User: The target is an ABM domain-containing protein: MNNIYVTMAVLKAKEGKREKLLEELLKLIDPTRSEDGCLEYILFENKTENNTFYMREAFKDLNAFKMHGATTHFKNFAVQIDELMSEPIQLIELAQVSH

The starting nanobody is: EVQLVESGGGLVQPGGSLRLSCAASGFTLEDYAMAWYRQAPGKGRELVAGILPIDYIYYADSVKGRFTISRDNAKNTLYLQMNSLRPEDTAVYYCAAANSLVSWEVSTFDYWGQGTLVTVSS

A model of the two together, with the target as the first chain:
């Protein structure tokens, strides 16, 4: 049926870097939503675990997700990850079970 | 059948270099989260380096600036170039692939090679 690629990305800020990480993540929102293959791109913060953010992402397919990685806006974010994040990006792939 | 076969390990002096290879079959390596892990005697497996389909690359702090992960998509092969080797780098090195991009925890990786031994000693 659909090959929609759905993930929840987990992004954890280093101590003292929460506001900068949030700022950089917010810069991704509009450019990513403008990608032809982007279906959802929504940022959340964990209410009980400070400095932990979640990006709920949906792309038309895996190739659209790979193309997202090649964009200038993603690359500009990615070069900052070592400075801003305490752990590497984690991706939780999801399968839709309701419609 | 998915297979990962590591090669390139051996005995090397401190300060030396080795290049590890991981030949993949049964899947397209560039579509998966790929990682190198290592396991020193008596220790658990630890993440050394990883690469995502979106070309995000991660290195453990202990190897940054010394190790380089890369892949050759035409050969369906993952590499780890290891420079300025230290005795602390002695371990069995494993190539791993995640069928789904979930997390960088050992339990998430679906496929593992048999490992290749790297010994760094005078």
């Amino acid at each position: 049926m659909n090959n929609i690629y759905v993930t929840m990305a987990v992004l954890k800020a280093k101590e003292g870097k929460r506001e900068k990480l949030l700022e950089e993540l917010l810069k991704l929102i509009d450019p990513t939503r403008s990608e032809d293959g982007c279906l959802e791109y929504i940022l959340f913060e964990n209410k009980t675990e400070n400095n932990t953010f979640y990006m709920r992402e949906a792309f038309k397919d895996l190739n659209a997700f790979k193309m997202h990685g090649a964009t200038t806006h993603f690359k500009n974010f990615a070069v900052q990850i070592d400075e801003l994040m305490s752990e590497p990006i984690q991706l939780i792939e999801l399968a839709q079970v309701s419609h | 059948e998915v297979q990962l076969v590591e090669s390139g390990g051996g005995l090397v002096q401190p300060g030396g270099s080795l290049r590890l290879s991981c030949a993949a079959s049964g899947f397209t390596l560039e579509d998966y989260a790929m990682a190198w892990y290592r396991q020193a005697p008596g220790k658990g497996r630890e993440l050394v380096a990883g690469i995502l389909p979106i070309d995000y690359i991660y290195y453990a702090d202990s190897v940054k600036g010394r190790f380089t992960i890369s892949r050759d998509n035409a050969k369906n092969t993952l590499y780890l170039q290891m420079n300025s080797l230290r005795p602390e780098d002695t371990a069995v090195y494993y190539c791993a692939a995640a069928n789904s991009l979930v997390s960088w925890e050992v339990s998430t990786f679906d496929y593992w090679g048999q490992g290749t031994l790297v010994t760094v000693s005078s």

Where do they meet?

Reply: The site spans the target's helical residues from Leu62 to Asp82, a loop at Pro88 and Ile89, and a strand from Gln90 to Glu93. The binder's CDR1 faces the helical part, CDR2 bridges helices and loop, and CDR3 lies along the strand. Numbering is sequential along each chain, not an antibody scheme. Every structure and binding outcome here is computed, and none is measured.

User: Is the variant with tyrosine in place of Ile54 a stronger binder than the start?

Reply: Ile54, in CDR2, rests against the target's Phe65, Gly69 and Phe74. The variant is predicted to be weaker, so isoleucine stays. It cannot be placed reliably on the target, leaving its contacts unknown, but the ring may be too bulky for this spot.

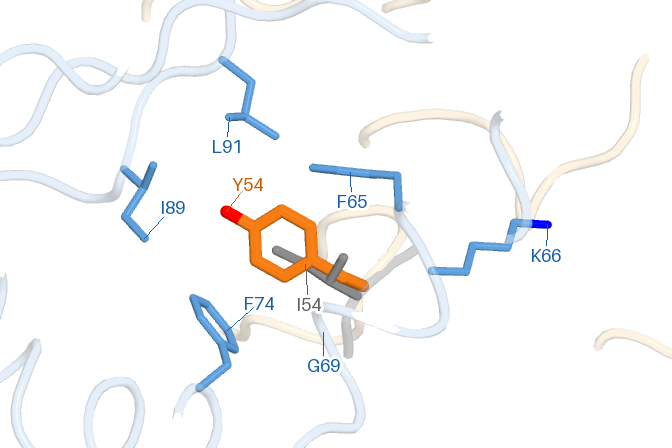
Tyrosine in place of Ile54 near target Phe65, Gly69 and Phe74, with the old side chain gray, the new one orange and target residues blue. Here and below, any dashes link polar atoms that lie close in one sampled model; some don't hold up in repeat predictions, and the text doesn't count them.

User: Could isoleucine in place of Val102 boost affinity?

Reply: Val102, in CDR3, shares a backbone hydrogen bond with target Leu91. Predicted binding stays level, and valine is retained. Isoleucine only grazes target Gln90, Leu91 and Ile92, without that bond, so its extra carbon seems to find little to grip.

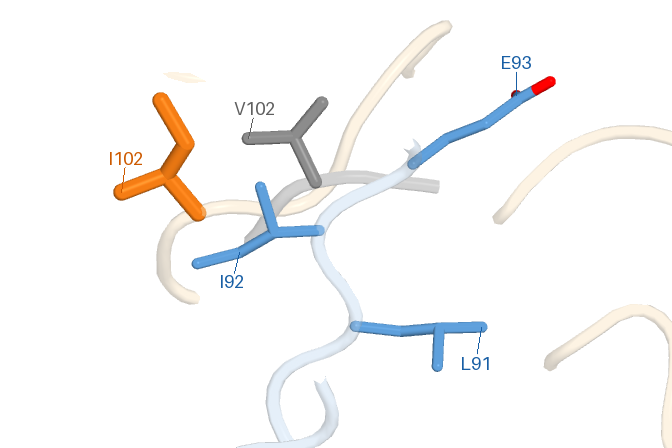
Isoleucine in place of Val102, beside target Leu91, Ile92 and Glu93.

User: With aspartate in place of Leu52 and histidine in place of Tyr56, how well does the nanobody bind?

Reply: In CDR2, Leu52 brushes target Leu91, while Tyr56 lies against target Ile81, Pro88 and Ile89. Predicted binding is far poorer, and both substitutions are dropped. No reliable pose emerges. More polar side chains probably suit this greasy surface badly, though neither can be blamed alone.

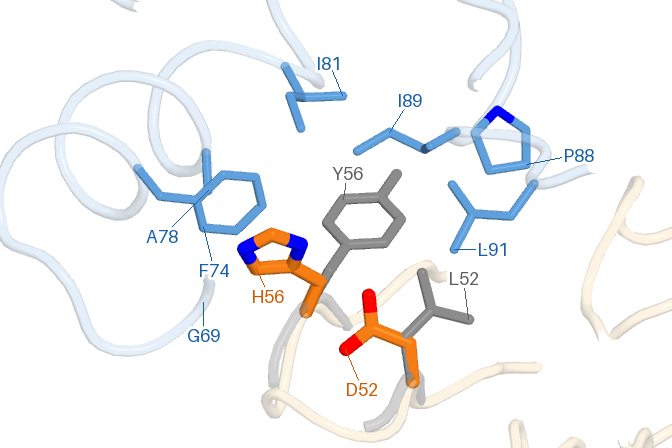
Aspartate in place of Leu52 and histidine in place of Tyr56, overlaid on the earlier pose near target Ile81, Pro88, Ile89 and Leu91.

User: Does methionine in place of Ile54 make a stronger binder?

Reply: Ile54 sits on the target's Phe65, Gly69 and Phe74. The two designs are predicted to be equivalent, so the start remains the best design so far. Methionine reaches the same residues, suggesting that a flexible hydrophobic chain can adapt to this patch.

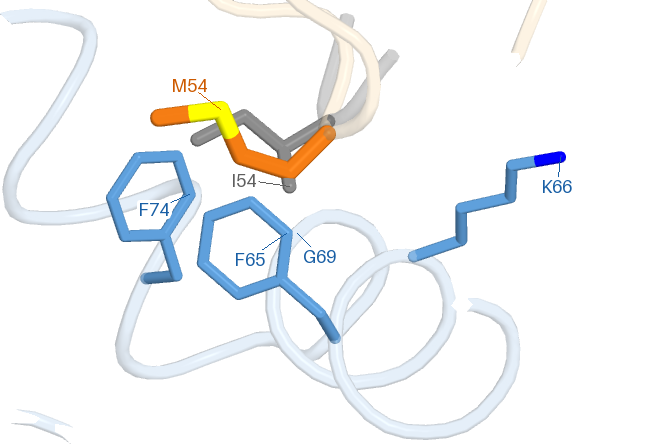
Methionine in place of Ile54, near target Phe65, Gly69 and Phe74.

User: Could aspartate in place of Glu30, together with valine in place of Leu101, boost affinity?

Reply: Glu30, in CDR1, forms a salt bridge with target Lys66. Leu101, in CDR3, leans on target Leu91 and shares a backbone hydrogen bond with target Ile92. The pair brings a large predicted gain and is carried forward. Asp30 keeps the salt bridge, Val101 bonds to the backbone of target Leu91 instead, and the binder's framework Lys64 loses its salt bridge to target Asp82. A smaller residue may let CDR3 settle better along the strand, but the two effects cannot be separated.

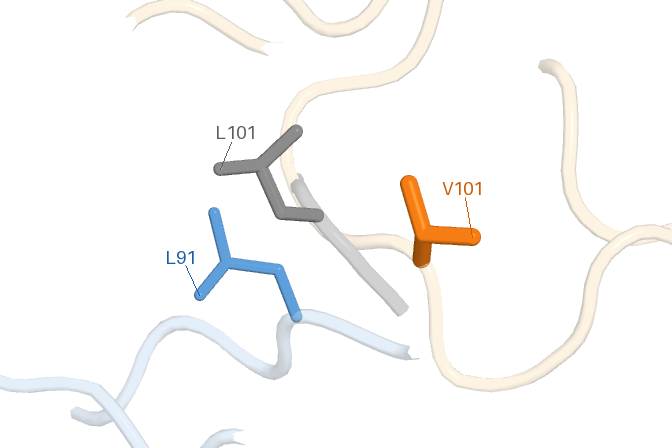
Valine in place of Leu101 beside target Leu91, with the old binder overlaid on the new pose.

User: With glutamate in place of Pro53, how well does it bind?

Reply: Pro53, in CDR2, makes only glancing contact with target Lys66. The variant is expected to bind less well than the best design so far, so proline stays. Glutamate merely skims target Tyr5, Lys66 and Leu91, and binder Tyr56 loses a hydrogen bond to the backbone of target Ile89. Proline's rigidity may help shape the loop.

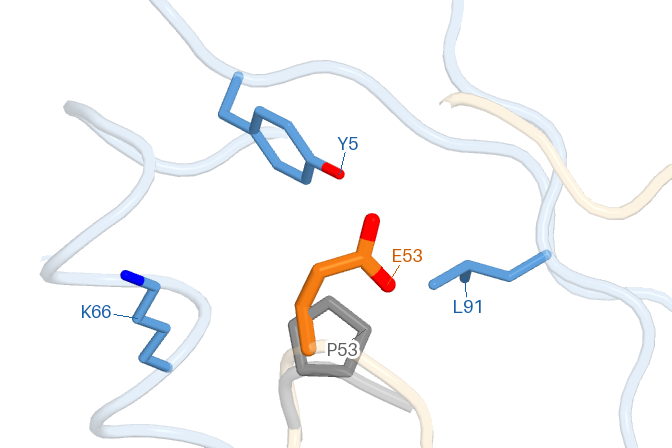
Glutamate in place of Pro53, near target Tyr5, Lys66 and Leu91.

User: Is the variant with glutamine in place of Asp31 a stronger binder?

Reply: Asp31, in CDR1, touches target Leu62 and forms a salt bridge with target Lys66. The prediction is weaker binding, and aspartate is kept. Glutamine still meets Leu62, but the bridge is gone, as is binder Tyr56's hydrogen bond. Losing the negative charge beside the lysine is the likely cost.

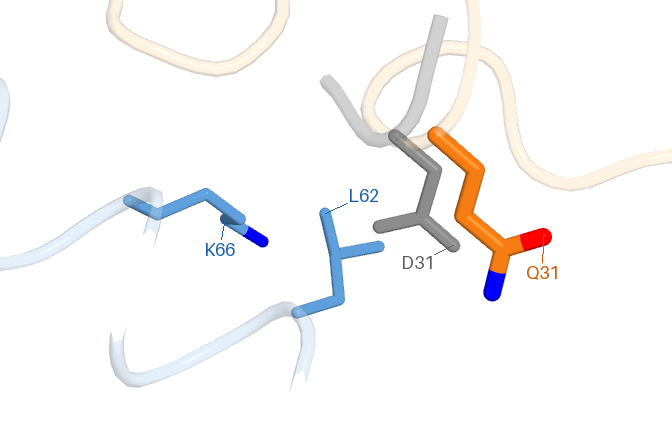
Glutamine in place of Asp31, beside target Leu62 and Lys66.

User: Could threonine in place of Ser103 boost affinity?

Reply: Ser103, in CDR3, hardly reaches target Gln90. Predicted binding improves, making this the best design so far. Threonine settles against Gln90, plausibly through its added methyl group. Nearby, the backbone bond to target Leu91 passes from binder Val101 to Val102, and binder Ser100 now uses its own backbone to bond with that of target Glu93. Binder Leu52 loses its packing against target Ile89.

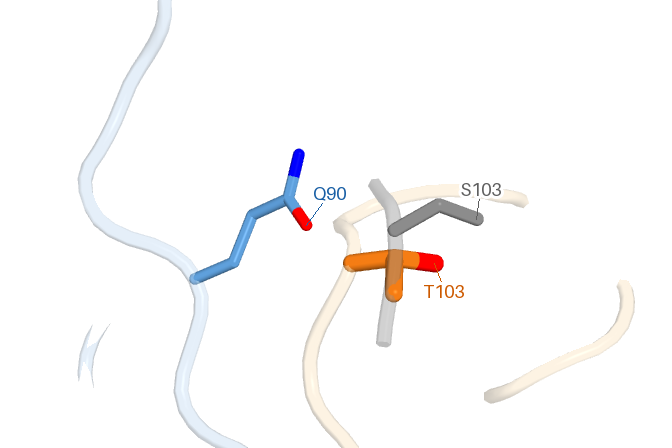
Threonine in place of Ser103, beside target Gln90.

User: With Thr103 present, how well does it bind with glutamine in place of Asp31?

Reply: Asp31 still contacts target Leu62 and pairs with target Lys66. This time the variant is predicted to bind far less well, and it is set aside. Glutamine again keeps only the Leu62 contact, and binder Tyr56 again loses its hydrogen bond. The missing charge probably matters, but the contacts do not explain the larger penalty.

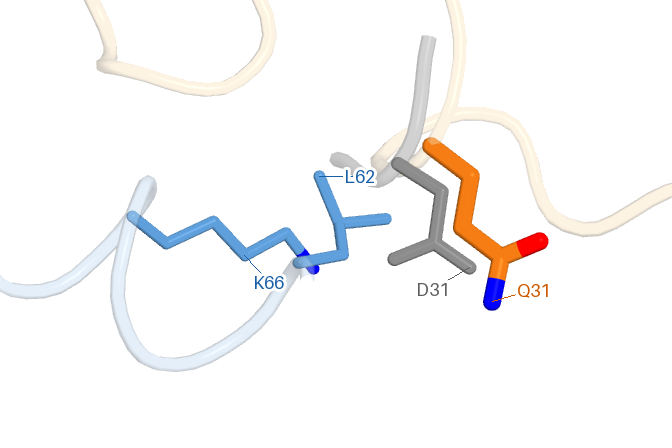
Glutamine in place of Asp31, with target Leu62 and Lys66.

User: Does isoleucine in place of Pro53 give a stronger binder?

Reply: Pro53 just brushes target Lys66. Modelled binding is weaker, so proline remains. Isoleucine gains contact with target Phe65, and binder Leu52 regains target Ile89. Since both a charged and a hydrophobic replacement fall short, proline's effect on the backbone may count for more than added contact.

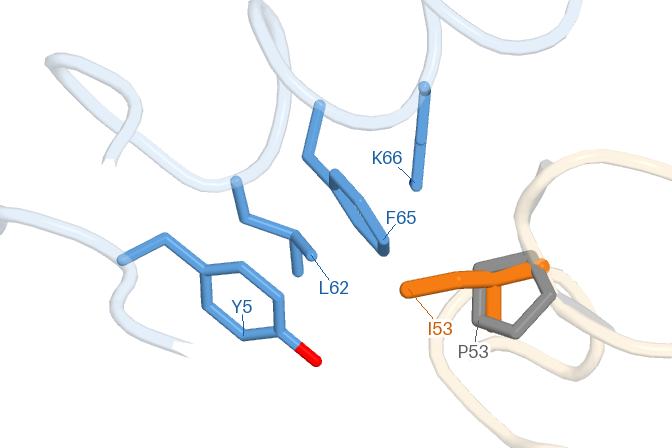
Isoleucine in place of Pro53, near target Tyr5, Leu62, Phe65 and Lys66.

User: Could serine in place of Val101 boost affinity?

Reply: Val101 now has only slight contact with target Leu91. Binding is predicted to rise, and serine joins the best design so far. It fits against target Ile92 and hydrogen-bonds to the backbone of target Glu93, while binder Ser100 gives up its backbone bond there. A small polar residue seems well suited to the strand's exposed backbone.

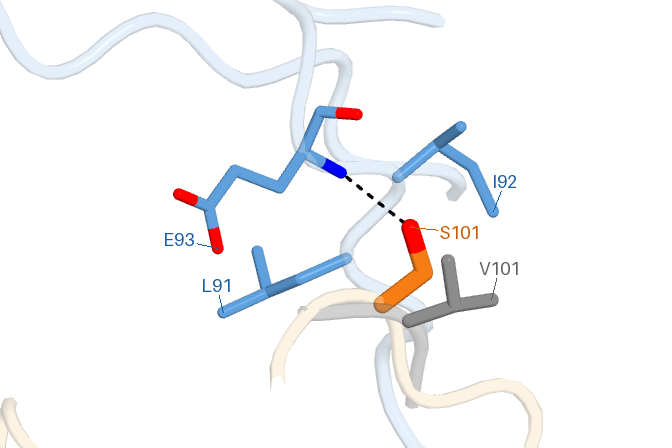
Serine in place of Val101, beside target Leu91, Ile92 and Glu93.

User: With tryptophan in place of Asp31, how well does it bind?

Reply: Asp31 lies against target Leu62 and pairs its charge with target Lys66. Expected binding is poorer than before, so aspartate stays. Tryptophan spreads over target Leu62, Asn63 and Lys66, but the broader contact apparently cannot replace the salt bridge.

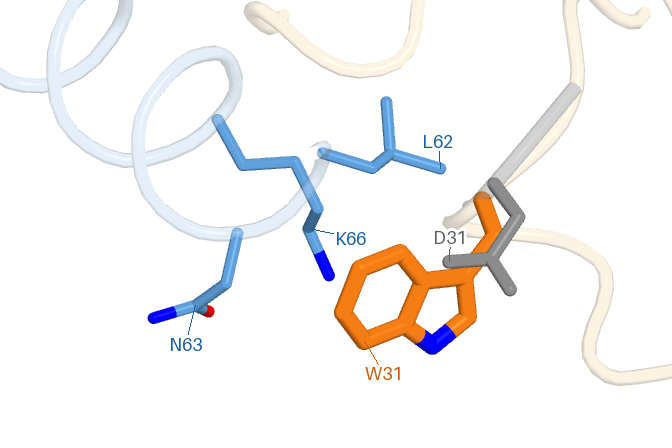
Tryptophan in place of Asp31, near target Leu62, Asn63 and Lys66.

User: Is the variant with glutamine in place of Trp104 a stronger binder?

Reply: Trp104, in CDR3, rests on target Pro88 and hydrogen-bonds to the backbone of target Ile89. The variant is predicted to be far weaker and is dropped. Glutamine reaches Pro88 but misses the bond, and binder Ser100 and Ser101 lose their hold on target Ile92 and Glu93. The large indole ring may brace this whole stretch of CDR3.

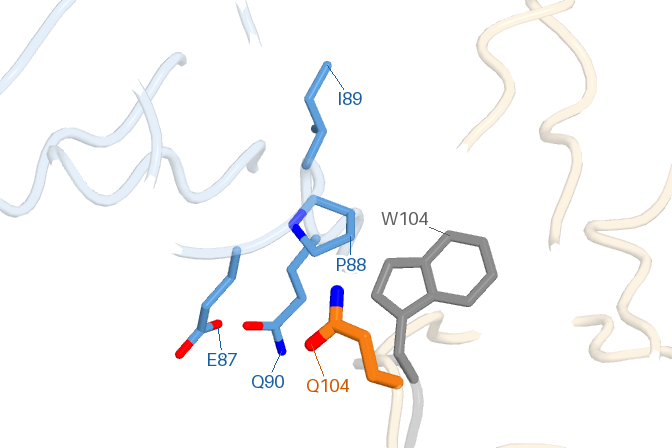
Glutamine in place of Trp104, near target Pro88, Ile89 and Gln90.

User: Could leucine in place of Ile54 boost affinity?

Reply: Ile54 covers the target's Phe65, Gly69 and Phe74. Predicted binding falls sharply, so isoleucine is kept. Leucine meets both phenylalanines but loses Gly69, and binder Tyr56 loses its bond to target Ile89. Leucine and isoleucine are isomers, so shape is the likely cause: leucine branches farther out and may fit poorly where unbranched methionine can adjust.

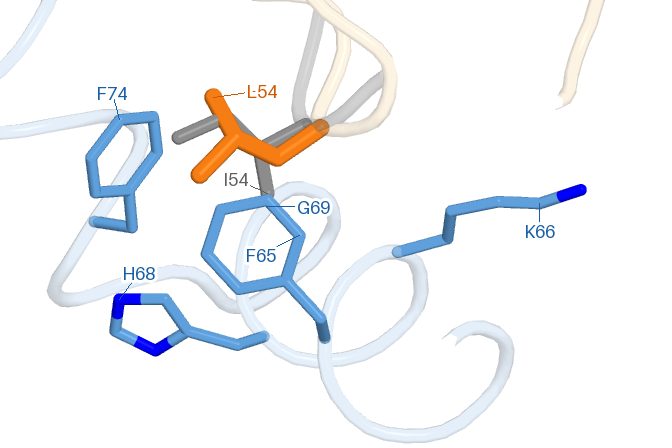
Leucine in place of Ile54, near target Phe65, His68, Gly69 and Phe74.

User: With arginine in place of Tyr58 and alanine in place of Val102, how well does it bind?

Reply: Tyr58, in CDR2, leans on target Pro88, and Val102 bonds to the backbone of target Leu91. Computed binding is far poorer, and neither substitution is kept. Both contacts survive, but packing is lost between binder Tyr56 and target Phe74, and between the binder's Ser100 and Ser101 and the target strand. The original side chains may support their neighbours, though which matters more is unresolved.

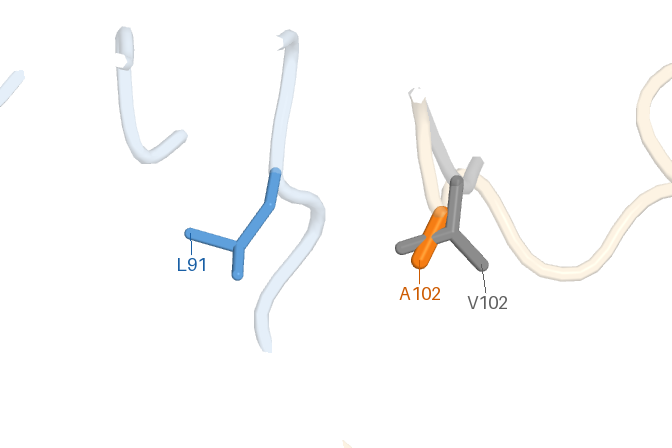
Alanine in place of Val102, beside target Leu91.

User: Does tyrosine in place of Asp31 make a stronger binder?

Reply: Asp31 touches target Leu62 and bridges to target Lys66. The variant is predicted to be weaker, leaving the best design so far unchanged. Tyrosine lies against both residues but, like glutamine and tryptophan, offers no negative charge, which probably explains the loss.

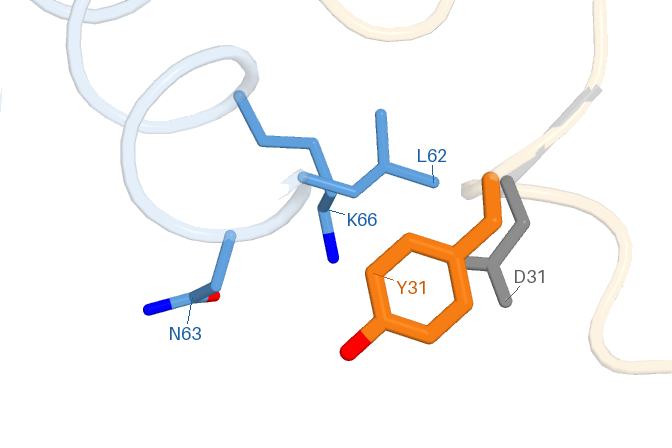
Tyrosine in place of Asp31, near target Leu62, Asn63 and Lys66.

User: Which design ranks highest overall?

Reply: The one with aspartate in place of Glu30, serine in place of Leu101 and threonine in place of Ser103, predicted to bind far better than the start: EVQLVESGGGLVQPGGSLRLSCAASGFTLDDYAMAWYRQAPGKGRELVAGILPIDYIYYADSVKGRFTISRDNAKNTLYLQMNSLRPEDTAVYYCAAANSSVTWEVSTFDYWGQGTLVTVSS

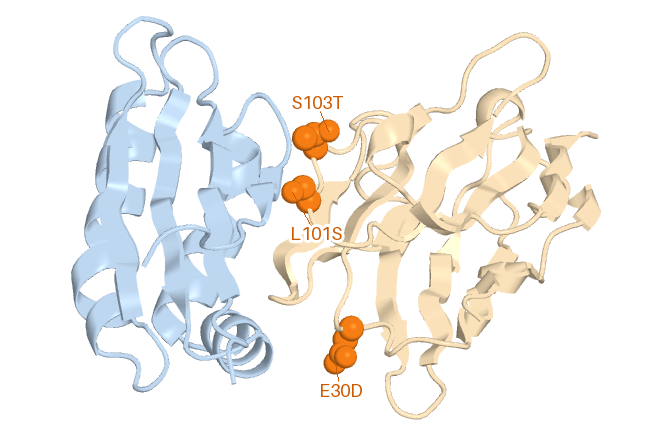
The whole final complex, with the target pale blue, the binder pale orange and side chains that differ from the start as orange spheres.

User: What does this target want from a binder?

Reply: The predictions favor acidic residues at binder positions 30 and 31, facing target Lys66. In CDR2 they favor proline at 53 and isoleucine or methionine at 54, against the target's helical phenylalanines. Binder Leu52, Tyr56 and Tyr58 cover the adjoining hydrophobic surface, though their substitutions come only in pairs.

Along the target's loop and strand, they favor a CDR3 that combines hydrogen bonds to the backbone with close packing: a small polar serine at 101, valine or isoleucine at 102, threonine at 103 and tryptophan at 104.

They disfavor neutral replacements for binder Asp31, glutamate or isoleucine at 53, tyrosine or leucine at 54, and glutamine at 104. The salt bridge from binder Lys64 to target Asp82 seems not worth pursuing, since it returns in several variants predicted to be weaker and is absent from the top design.